The target was the 30S ribosomal protein S16 from Streptococcus.

Target sequence: MIKLKYLDSYKIERSLAFDNFDEFLLALSGCLTIPDNLKVVSLTYNGKEIPYDGVIGDLYRGMSGLDLAPYQD

Starting antibody Fv, with heavy (H:) and light (L:) chains each numbered sequentially: VH: EVQLVESGGGLVQPGGSLRLSCATSGYDDYILNIHWVRQAPGKGLEWVASIIPYVGKTNYNQRFKGRFTISLDKSKRTAYLQMNSLRAEDTAVYYCASKRSSTLKYWGQGTLVTVSS VL: DIQMTQSPSSLSASVGDRVTITCRASQSIIENGYDVLHWYQQKPGKAPKVLISYADFLESGVPSRFSGSGSGTDFTLTISSLQPEDFATYYCQHGYTPRTTFGQGTKVEIK

Co-folded model of the target and the binder:
Amino acid sequence: MIKLKYLDSYKIERSLAFDNFDEFLLALSGCLTIPDNLKVVSLTYNGKEIPYDGVIGDLYRGMSGLDLAPYQD
Amino acid sequence: EVQLVESGGGLVQPGGSLRLSCATSGYDDYILNIHWVRQAPGKGLEWVASIIPYVGKTNYNQRFKGRFTISLDKSKRTAYLQMNSLRAEDTAVYYCASKRSSTLKYWGQGTLVTVSS
Amino acid sequence: DIQMTQSPSSLSASVGDRVTITCRASQSIIENGYDVLHWYQQKPGKAPKVLISYADFLESGVPSRFSGSGSGTDFTLTISSLQPEDFATYYCQHGYTPRTTFGQGTKVEIK
Repeated sequence: MIKLKYLDSYKIERSLAFDNFDEFLLALSGCLTIPDNLKVVSLTYNGKEIPYDGVIGDLYRGMSGLDLAPYQD
Repeated sequence: EVQLVESGGGLVQPGGSLRLSCATSGYDDYILNIHWVRQAPGKGLEWVASIIPYVGKTNYNQRFKGRFTISLDKSKRTAYLQMNSLRAEDTAVYYCASKRSSTLKYWGQGTLVTVSS
Repeated sequence: DIQMTQSPSSLSASVGDRVTITCRASQSIIENGYDVLHWYQQKPGKAPKVLISYADFLESGVPSRFSGSGSGTDFTLTISSLQPEDFATYYCQHGYTPRTTFGQGTKVEIK
């Protein structure tokens, strides 16, 4: 399970969840309907933190080449 | 920097076929969601079709059902619009555009298709 | 499919005027707490350019005289003090999946 936390336009934390990494990448490839400039607070895969410092709009570039082995125990 | 370049437009007779190309560049290691949007002379924008490169899923404006097909060659980073059974009302400038999130952020300069006897 | 209706179809205005354009969706276009409504500017012979995303987020590089408002089905684009470069055609668009549509456009002309 992927859990994405971000700050909305009022600086309040919001979450989205995805069943698996493929659904997450699909959403990032053009199906995610939140503004691109929102700050990512955290990203976890099966409860393990995936390091990311940036905005929603840059997530796909950071995630499409990610090695998933550390997160699948 | 992201660039989109359309090609393949021209003059075609009614009932004919034409394939448009949308060459993309400036993406590091991915291709964004690609759309075709057309504009008839003096008219507004009309969405035609889209493709999501990651899974190859396509969506179409129902007005063009069965006549137009969007496709993608990932190795060439090029999307295509195959247009069949062309009619005079299909005369338009055809743009390709790339979606990030839900906005069409990057646009090509367009390619003109003229359907006339 | 969701229909997008703009009003007016055209208007004439002078430099310095306040201009208001409306867009109505045939159904609510809210997803993930955001109105998925975008505004584009198009000048003759050019491709459209996004001005405002998600009803009221000003895109980078767009002058602050542009603003958007509204929610649900009724949306407004405002130009607070019209400049010579703002004479163009403006389109609203919904990005509510799986399909998208544009409004018919509003042409803003010099009076």

All structures and binding outcomes described here were predicted, not measured.

## Mutant 1: L:Y34T

L:Y34T ranked worse than the starting design, which remained the running best. In CDR-L1, L:Tyr34 had rested against the target's loop residues Ile34, Pro35 and Leu38. Threonine is probably too short to cover this hydrophobic patch, and the mutant could not be placed reliably on the target.

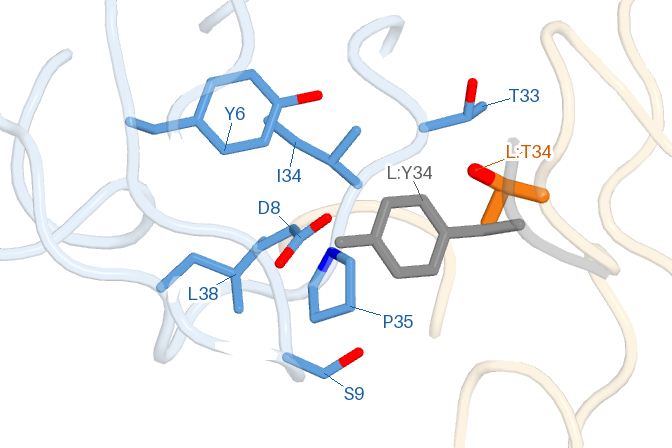
L:Y34T laid onto the earlier pose near target Ile34, Pro35 and Leu38, with the old side chain gray, the new one orange and target residues blue. These views use one predicted model apiece and draw its polar contacts as dashes; only those that persist from model to model count as bonds in the text.

## Mutant 2: L:Y54Q

With L:Y54Q the ranking was essentially unchanged, and the change was not kept. In CDR-L2, L:Tyr54 had lain along target Thr33, Ile34 and Pro35 and hydrogen-bonded to the Ile34 backbone. Glutamine preserved that bond and most of the packing, and also bonded to the Thr33 backbone, suggesting that a long, neutral polar side chain could replace the ring.

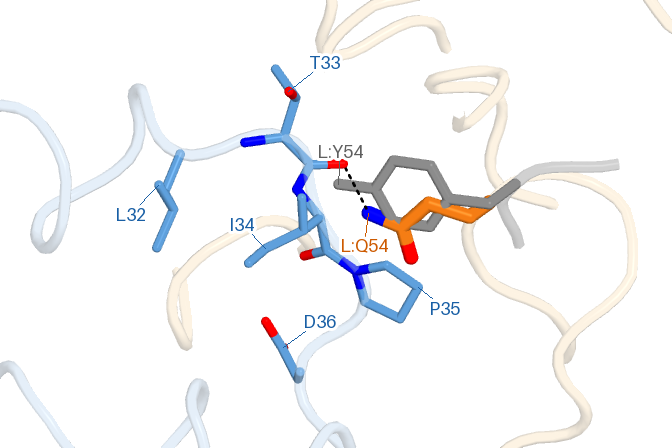
L:Y54Q beside target Thr33, Ile34 and Pro35.

## Mutant 3: L:G95N

L:G95N ranked worse than the running best. L:Gly95, in CDR-L3, had only grazed target Thr33, and the mutant's pose was uncertain. So faint a contact does not explain the decline, although the loop may need glycine's small size or backbone freedom.

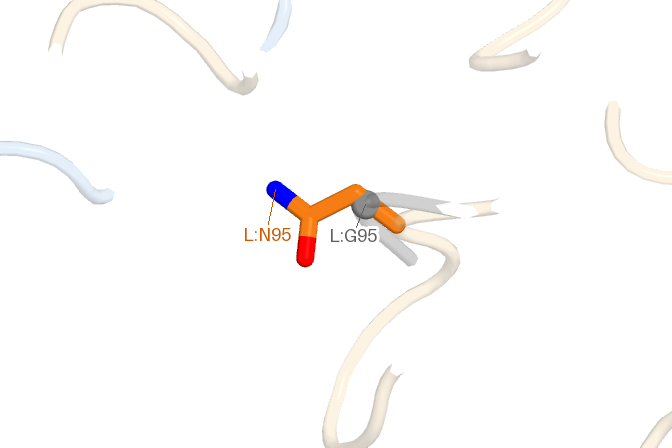
L:G95N, with no target residue near enough to be drawn.

## Mutant 4: H:S101N + L:Y54L

The pair H:S101N + L:Y54L ranked worse. H:Ser101, in CDR-H3, had hydrogen-bonded to the backbone of target Leu32 and Ile34, the same loop held by L:Tyr54. Asparagine is bulkier than serine and leucine lacks a hydrogen-bonding group, so either could have disturbed this grip. No dependable pose emerged to distinguish them.

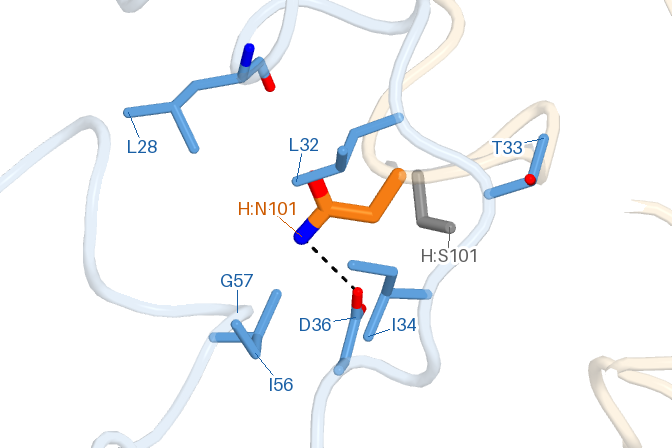
H:S101N near target Leu32, Ile34 and Asp36.

## Mutant 5: H:L104F

H:L104F ranked far better and became the running best. Neither leucine nor phenylalanine made lasting contact with the target from this CDR-H3 position, but the surrounding interface shifted. H:Leu32 gained packing against target Ser29, H:Asn33 bonded to the Ser29 backbone, and H:Ser102 formed a backbone-to-backbone hydrogen bond with target Gly30. H:Arg100 lost its packing against target Gly57 and its salt bridge to Asp58.

The larger ring presumably acted indirectly, reseating the heavy-chain loops against the end of the helix that carries Ser29.

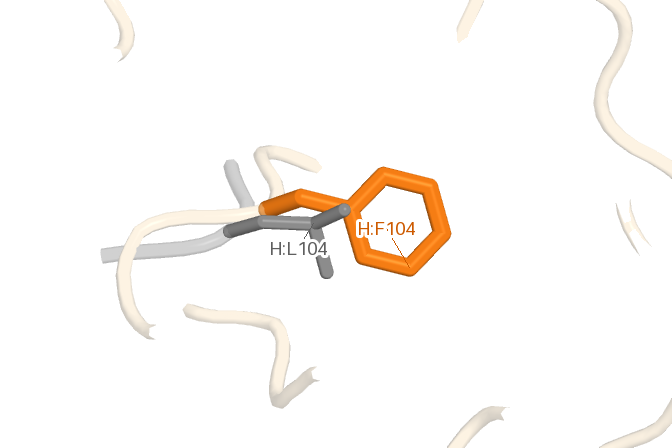
H:L104F, with no target residue within drawing range.

## Mutant 6: H:L32R + L:E31A

H:L32R + L:E31A ranked better still, and both changes were carried forward. In CDR-H1, arginine lay against target Ser29 and Tyr60 as leucine had, plausibly through the aliphatic part of its side chain. In CDR-L1, alanine only brushed target Thr33, where glutamate had packed. H:Lys57 gained contact with target Leu26, while H:Ser102 lost its bonds to the backbone of target Gly30, Cys31 and Leu32.

Both changes made the binder more positive, which might suit an acidic target, but neither could be credited separately.

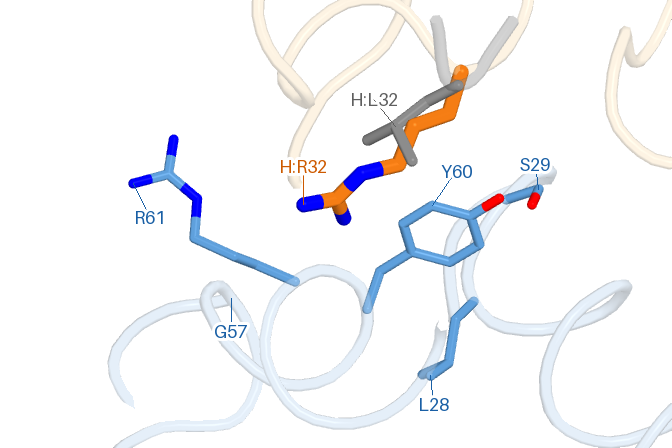
H:L32R next to target Ser29, Tyr60 and Arg61.

## Mutant 7: H:S101T

H:S101T ranked far worse. In the running best, H:Ser101 sat against target Asp36 and hydrogen-bonded to its backbone, whereas threonine kept only the packing. L:Tyr34 also lost its packing against target Ser9, and renewed H:Arg100 contacts with target Gly57 and Asp58 did not compensate. The added methyl group may have prevented the hydroxyl from aligning in a tight site.

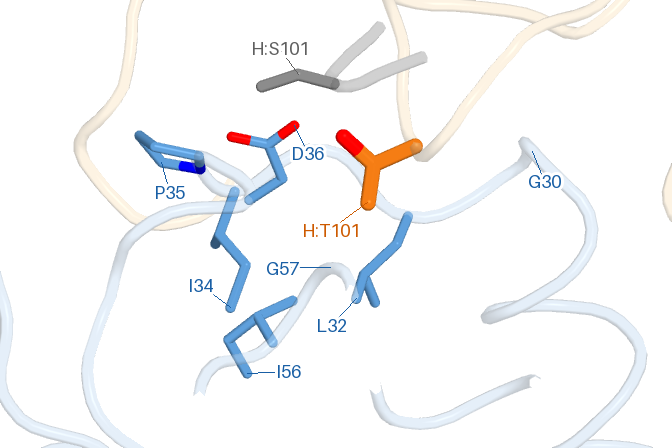
H:S101T among target Leu32, Ile34, Pro35 and Asp36.

## Mutant 8: L:F57I

L:F57I left the ranking about level and was not adopted. The CDR-L2 phenylalanine had leaned on target Pro35, which isoleucine scarcely reached. That ring contact therefore appeared dispensable, perhaps because L:Tyr34 and L:Tyr54 also covered the proline.

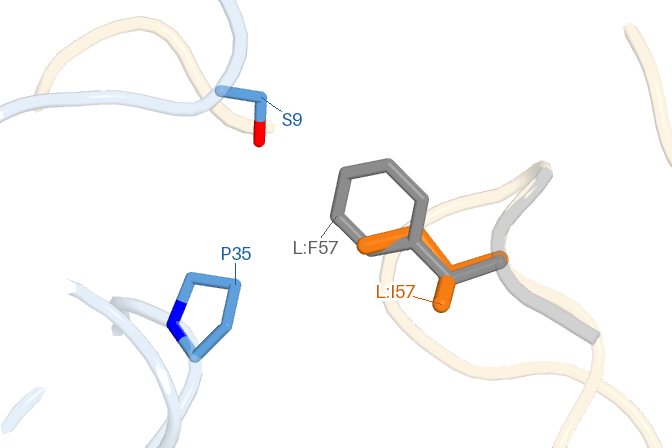
L:F57I near target Pro35 and Ser9.

## Mutant 9: H:Y54L + H:G56D

Together, H:Y54L + H:G56D in CDR-H2 ranked worse. Leucine retained the tyrosine's packing against target Leu25 but could not supply its hydrogen bond to Asp22 on the same helix. H:56 stayed clear of the target as either glycine or aspartate. H:Arg100 lost a salt bridge to target Asp36 and a bond to the Gly57 backbone, although H:Ser101 gained one to the Ile34 backbone. The missing hydroxyl, the added charge or a stiffer loop could each have contributed.

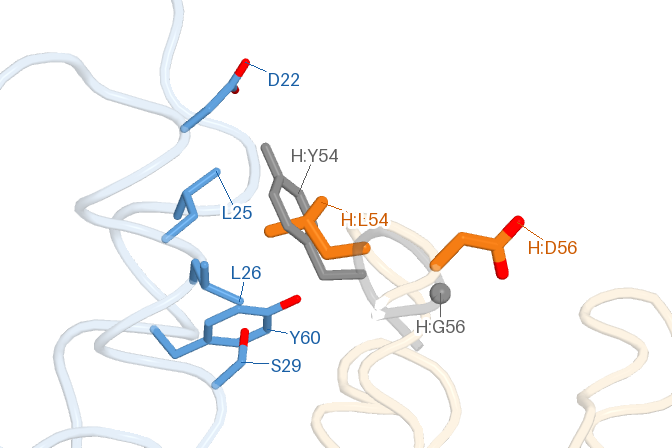
H:Y54L + H:G56D facing target Asp22, Leu25 and Leu26.

## Mutant 10: H:Y54L + H:S101T

Combining H:Y54L + H:S101T gave a design that ranked worse than the running best. Both positions kept their packing but lost a hydrogen bond, H:54 to target Asp22 and H:101 to the Asp36 backbone. H:Arg100 again reached target Gly57 and Asp58. The decline was smaller than with H:S101T alone, a difference the contacts do not clearly explain, so no separate penalty could be assigned to H:Y54L.

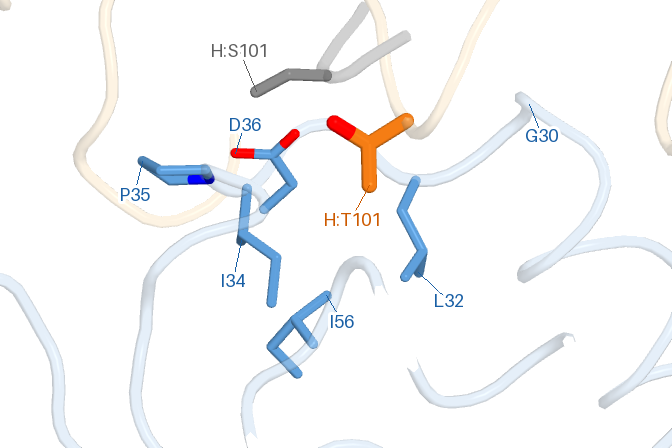
H:S101T beside target Ile34, Pro35 and Asp36.

## Mutant 11: H:D29L

H:D29L ranked worse. Aspartate and leucine alike made only marginal contact with target Arg61 from CDR-H1, and H:Ser101 gained a bond to the target's Ile34 backbone. Direct contacts thus did not account for the result, but a carboxylate near arginine may provide a longer-range attraction that leucine lacks.

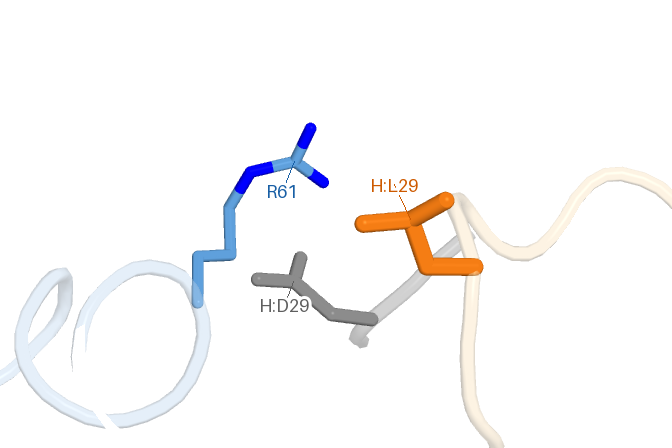
H:D29L near target Arg61, with the old binder laid onto the new pose.

## Mutant 12: H:N33D

The ranking was far worse with H:N33D. H:Asn33, in CDR-H1, had hydrogen-bonded to the backbone of target Ser29, whereas aspartate hardly met that residue. A new bond from H:Ser101 to the target's Ile34 backbone did not offset the loss. The amide probably donated to a carbonyl at the helix end, which a carboxylate of almost the same shape cannot do.

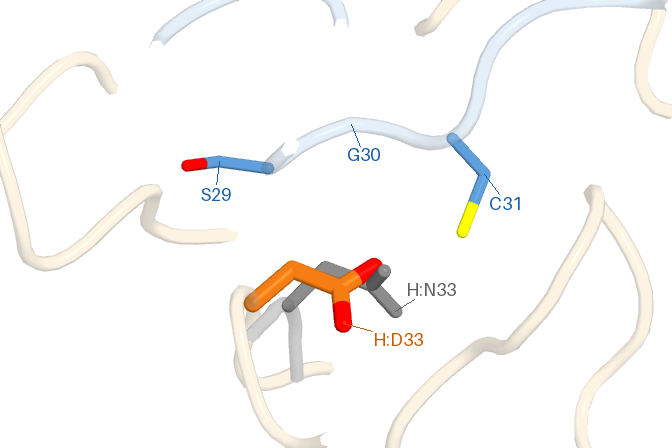
H:N33D near target Ser29, Gly30 and Cys31.

## Mutant 13: L:Y34A

L:Y34A ranked far worse. In the running best, L:Tyr34 spanned target Asp8, Ser9, Ile34, Pro35 and Leu38 and hydrogen-bonded to both the side chain and backbone of Ser9. Alanine offers neither the ring nor the hydroxyl, and the complex could not be modelled convincingly. As with threonine, the site seemed to require more reach and surface.

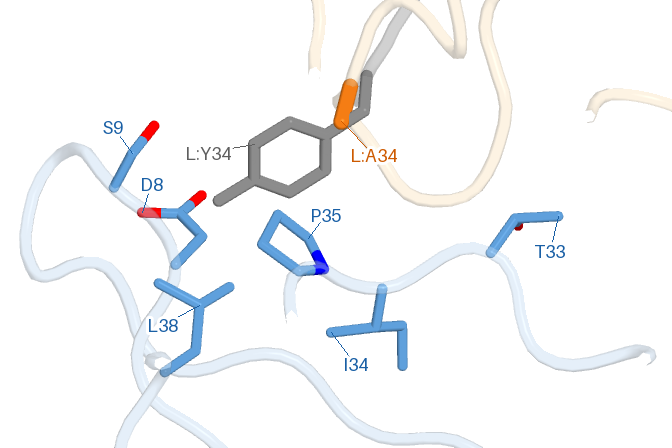
L:Y34A facing target Ser9, Ile34, Pro35 and Leu38.

## Mutant 14: H:N33F + L:Y54R

The double mutant H:N33F + L:Y54R ranked far worse and had no well-defined pose. Phenylalanine removed the amide that had bonded to the target's Ser29 backbone, while arginine put a charge where tyrosine had covered target Thr33, Ile34 and Pro35. Given the H:N33D result, loss of the amide might have sufficed, leaving the arginine's effect unresolved.

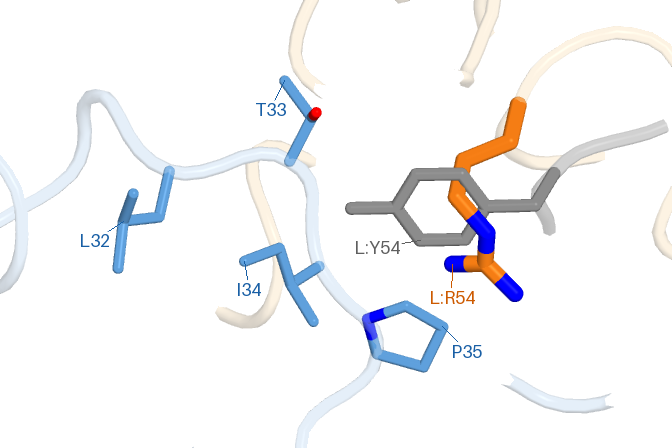
L:Y54R alongside target Thr33, Ile34 and Pro35.

## Mutant 15: H:S102W

H:S102W also ranked far worse. The CDR-H3 serine had been in only light contact with target Cys31 and Leu32, and the tryptophan mutant could not be positioned with confidence. Light contact evidently did not imply spare room, as the indole probably crowded the target loop.

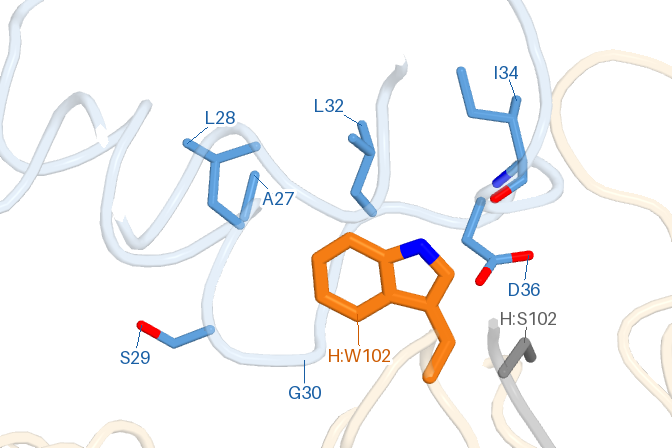
H:S102W amid target Ser29, Gly30, Leu32 and Ile34.

## Mutant 16: H:R32Y + L:Y54D

For H:R32Y + L:Y54D the ranking was far worse, and the binding geometry was unresolved. A rigid ring replaced the flexible arginine that had lain against target Ser29 and Tyr60. Aspartate at L:54 is shorter than the tolerated glutamine and cannot donate a hydrogen bond to the target's Ile34 backbone. Either change could have been responsible.

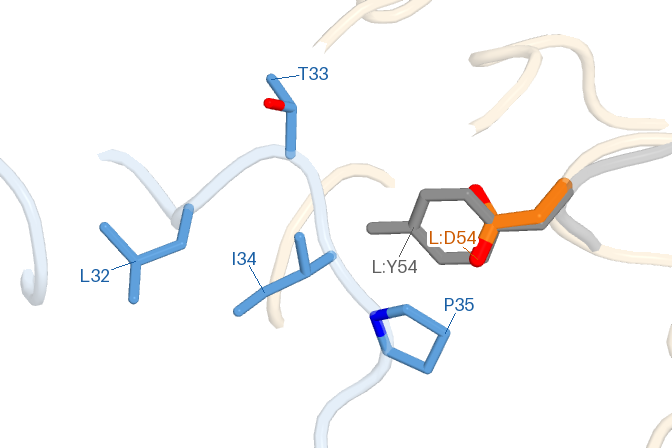
L:Y54D laid onto the earlier pose near target Thr33, Ile34 and Pro35.

## Mutant 17: H:V55N

H:V55N ranked better and took over as the running best. From CDR-H2, valine and asparagine both just skimmed target Leu26, but nearby H:Ile52 gained packing against target Ser29. Asparagine may have suited the turn or its solvent exposure better, letting the loop settle against the helix.

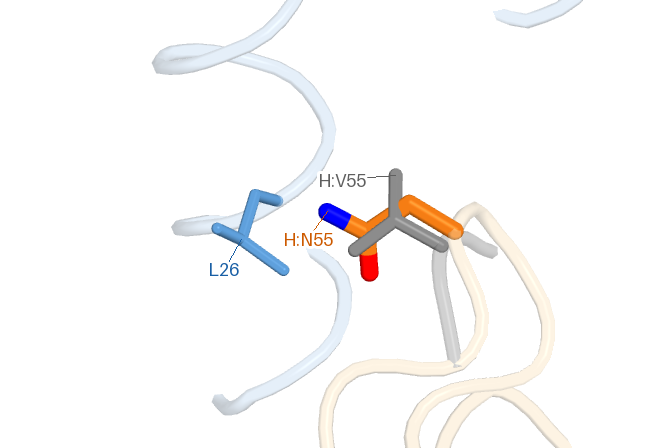
H:V55N near target Leu26.

## Mutant 18: H:K99M + L:N32F

H:K99M + L:N32F ranked far worse. In CDR-H3, the lysine's faint contact with target Cys31 gave way to an equally faint methionine contact with Gly30. In CDR-L1, phenylalanine kept the packing against target Ile34 and reached Leu16, but lost the asparagine's hydrogen bond to Thr33.

Elsewhere, H:Ile52 and H:Lys57 lost their respective packing against target Ser29 and Leu26, and H:Ser101 exchanged a bond to target Asp36 for one to the Ile34 backbone. Added hydrophobic contact apparently did not repay the lost polar groups, though the two changes were not separated.

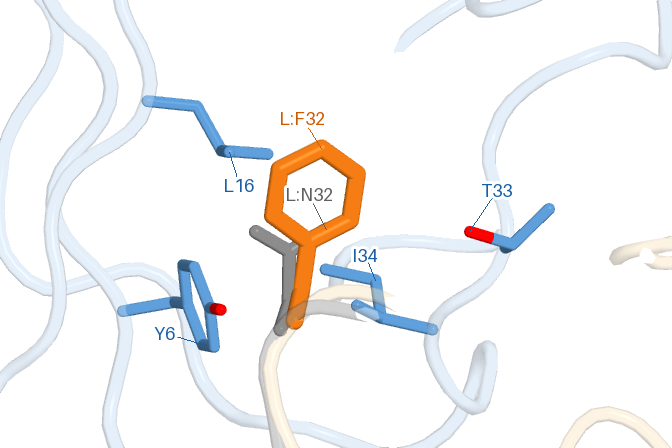
L:N32F near target Leu16, Thr33 and Ile34.

## Overall best design

Mutant 17 was the overall best. It carried H:L32R + H:V55N + H:L104F + L:E31A, ranked far better than the start and had a confidently predicted interface.

Final sequence: VH: EVQLVESGGGLVQPGGSLRLSCATSGYDDYIRNIHWVRQAPGKGLEWVASIIPYNGKTNYNQRFKGRFTISLDKSKRTAYLQMNSLRAEDTAVYYCASKRSSTFKYWGQGTLVTVSS VL: DIQMTQSPSSLSASVGDRVTITCRASQSIIANGYDVLHWYQQKPGKAPKVLISYADFLESGVPSRFSGSGSGTDFTLTISSLQPEDFATYYCQHGYTPRTTFGQGTKVEIK

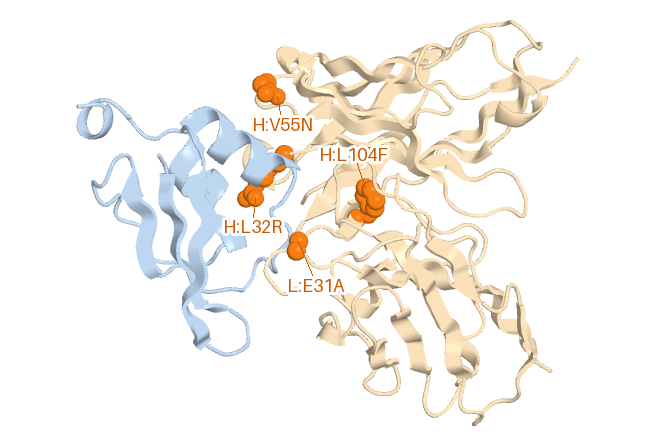
The final complex, with the target pale blue, the binder pale orange and the changed side chains as orange spheres.

## What the predictions favored

On the target loop from Thr33 to Leu38, the predictions favored side chains combining close packing with hydrogen bonding. These were tyrosine at L:34, which also reached target Ser9, tyrosine or glutamine at L:54, and the small serine at H:101 against target Asp36. L:Asn32 bonded to target Thr33, although its contribution was not isolated.

On the target helices, they favored the amide of H:Asn33 at the Ser29 backbone and an acid at H:29, which formed a salt bridge with Arg61 in the final model. H:Arg32 against target Ser29 and Tyr60, and H:Tyr54 against Asp22, Leu25 and Leu26, completed this face, but were changed only in pairs. Phenylalanine at H:104 and asparagine at H:55 helped with little or no direct contact, probably by positioning their loops.

The predictions argued against shortening L:Tyr34, enlarging H:Ser101, H:Ser102 or L:Gly95, putting an acid at H:33, and removing the one at H:29.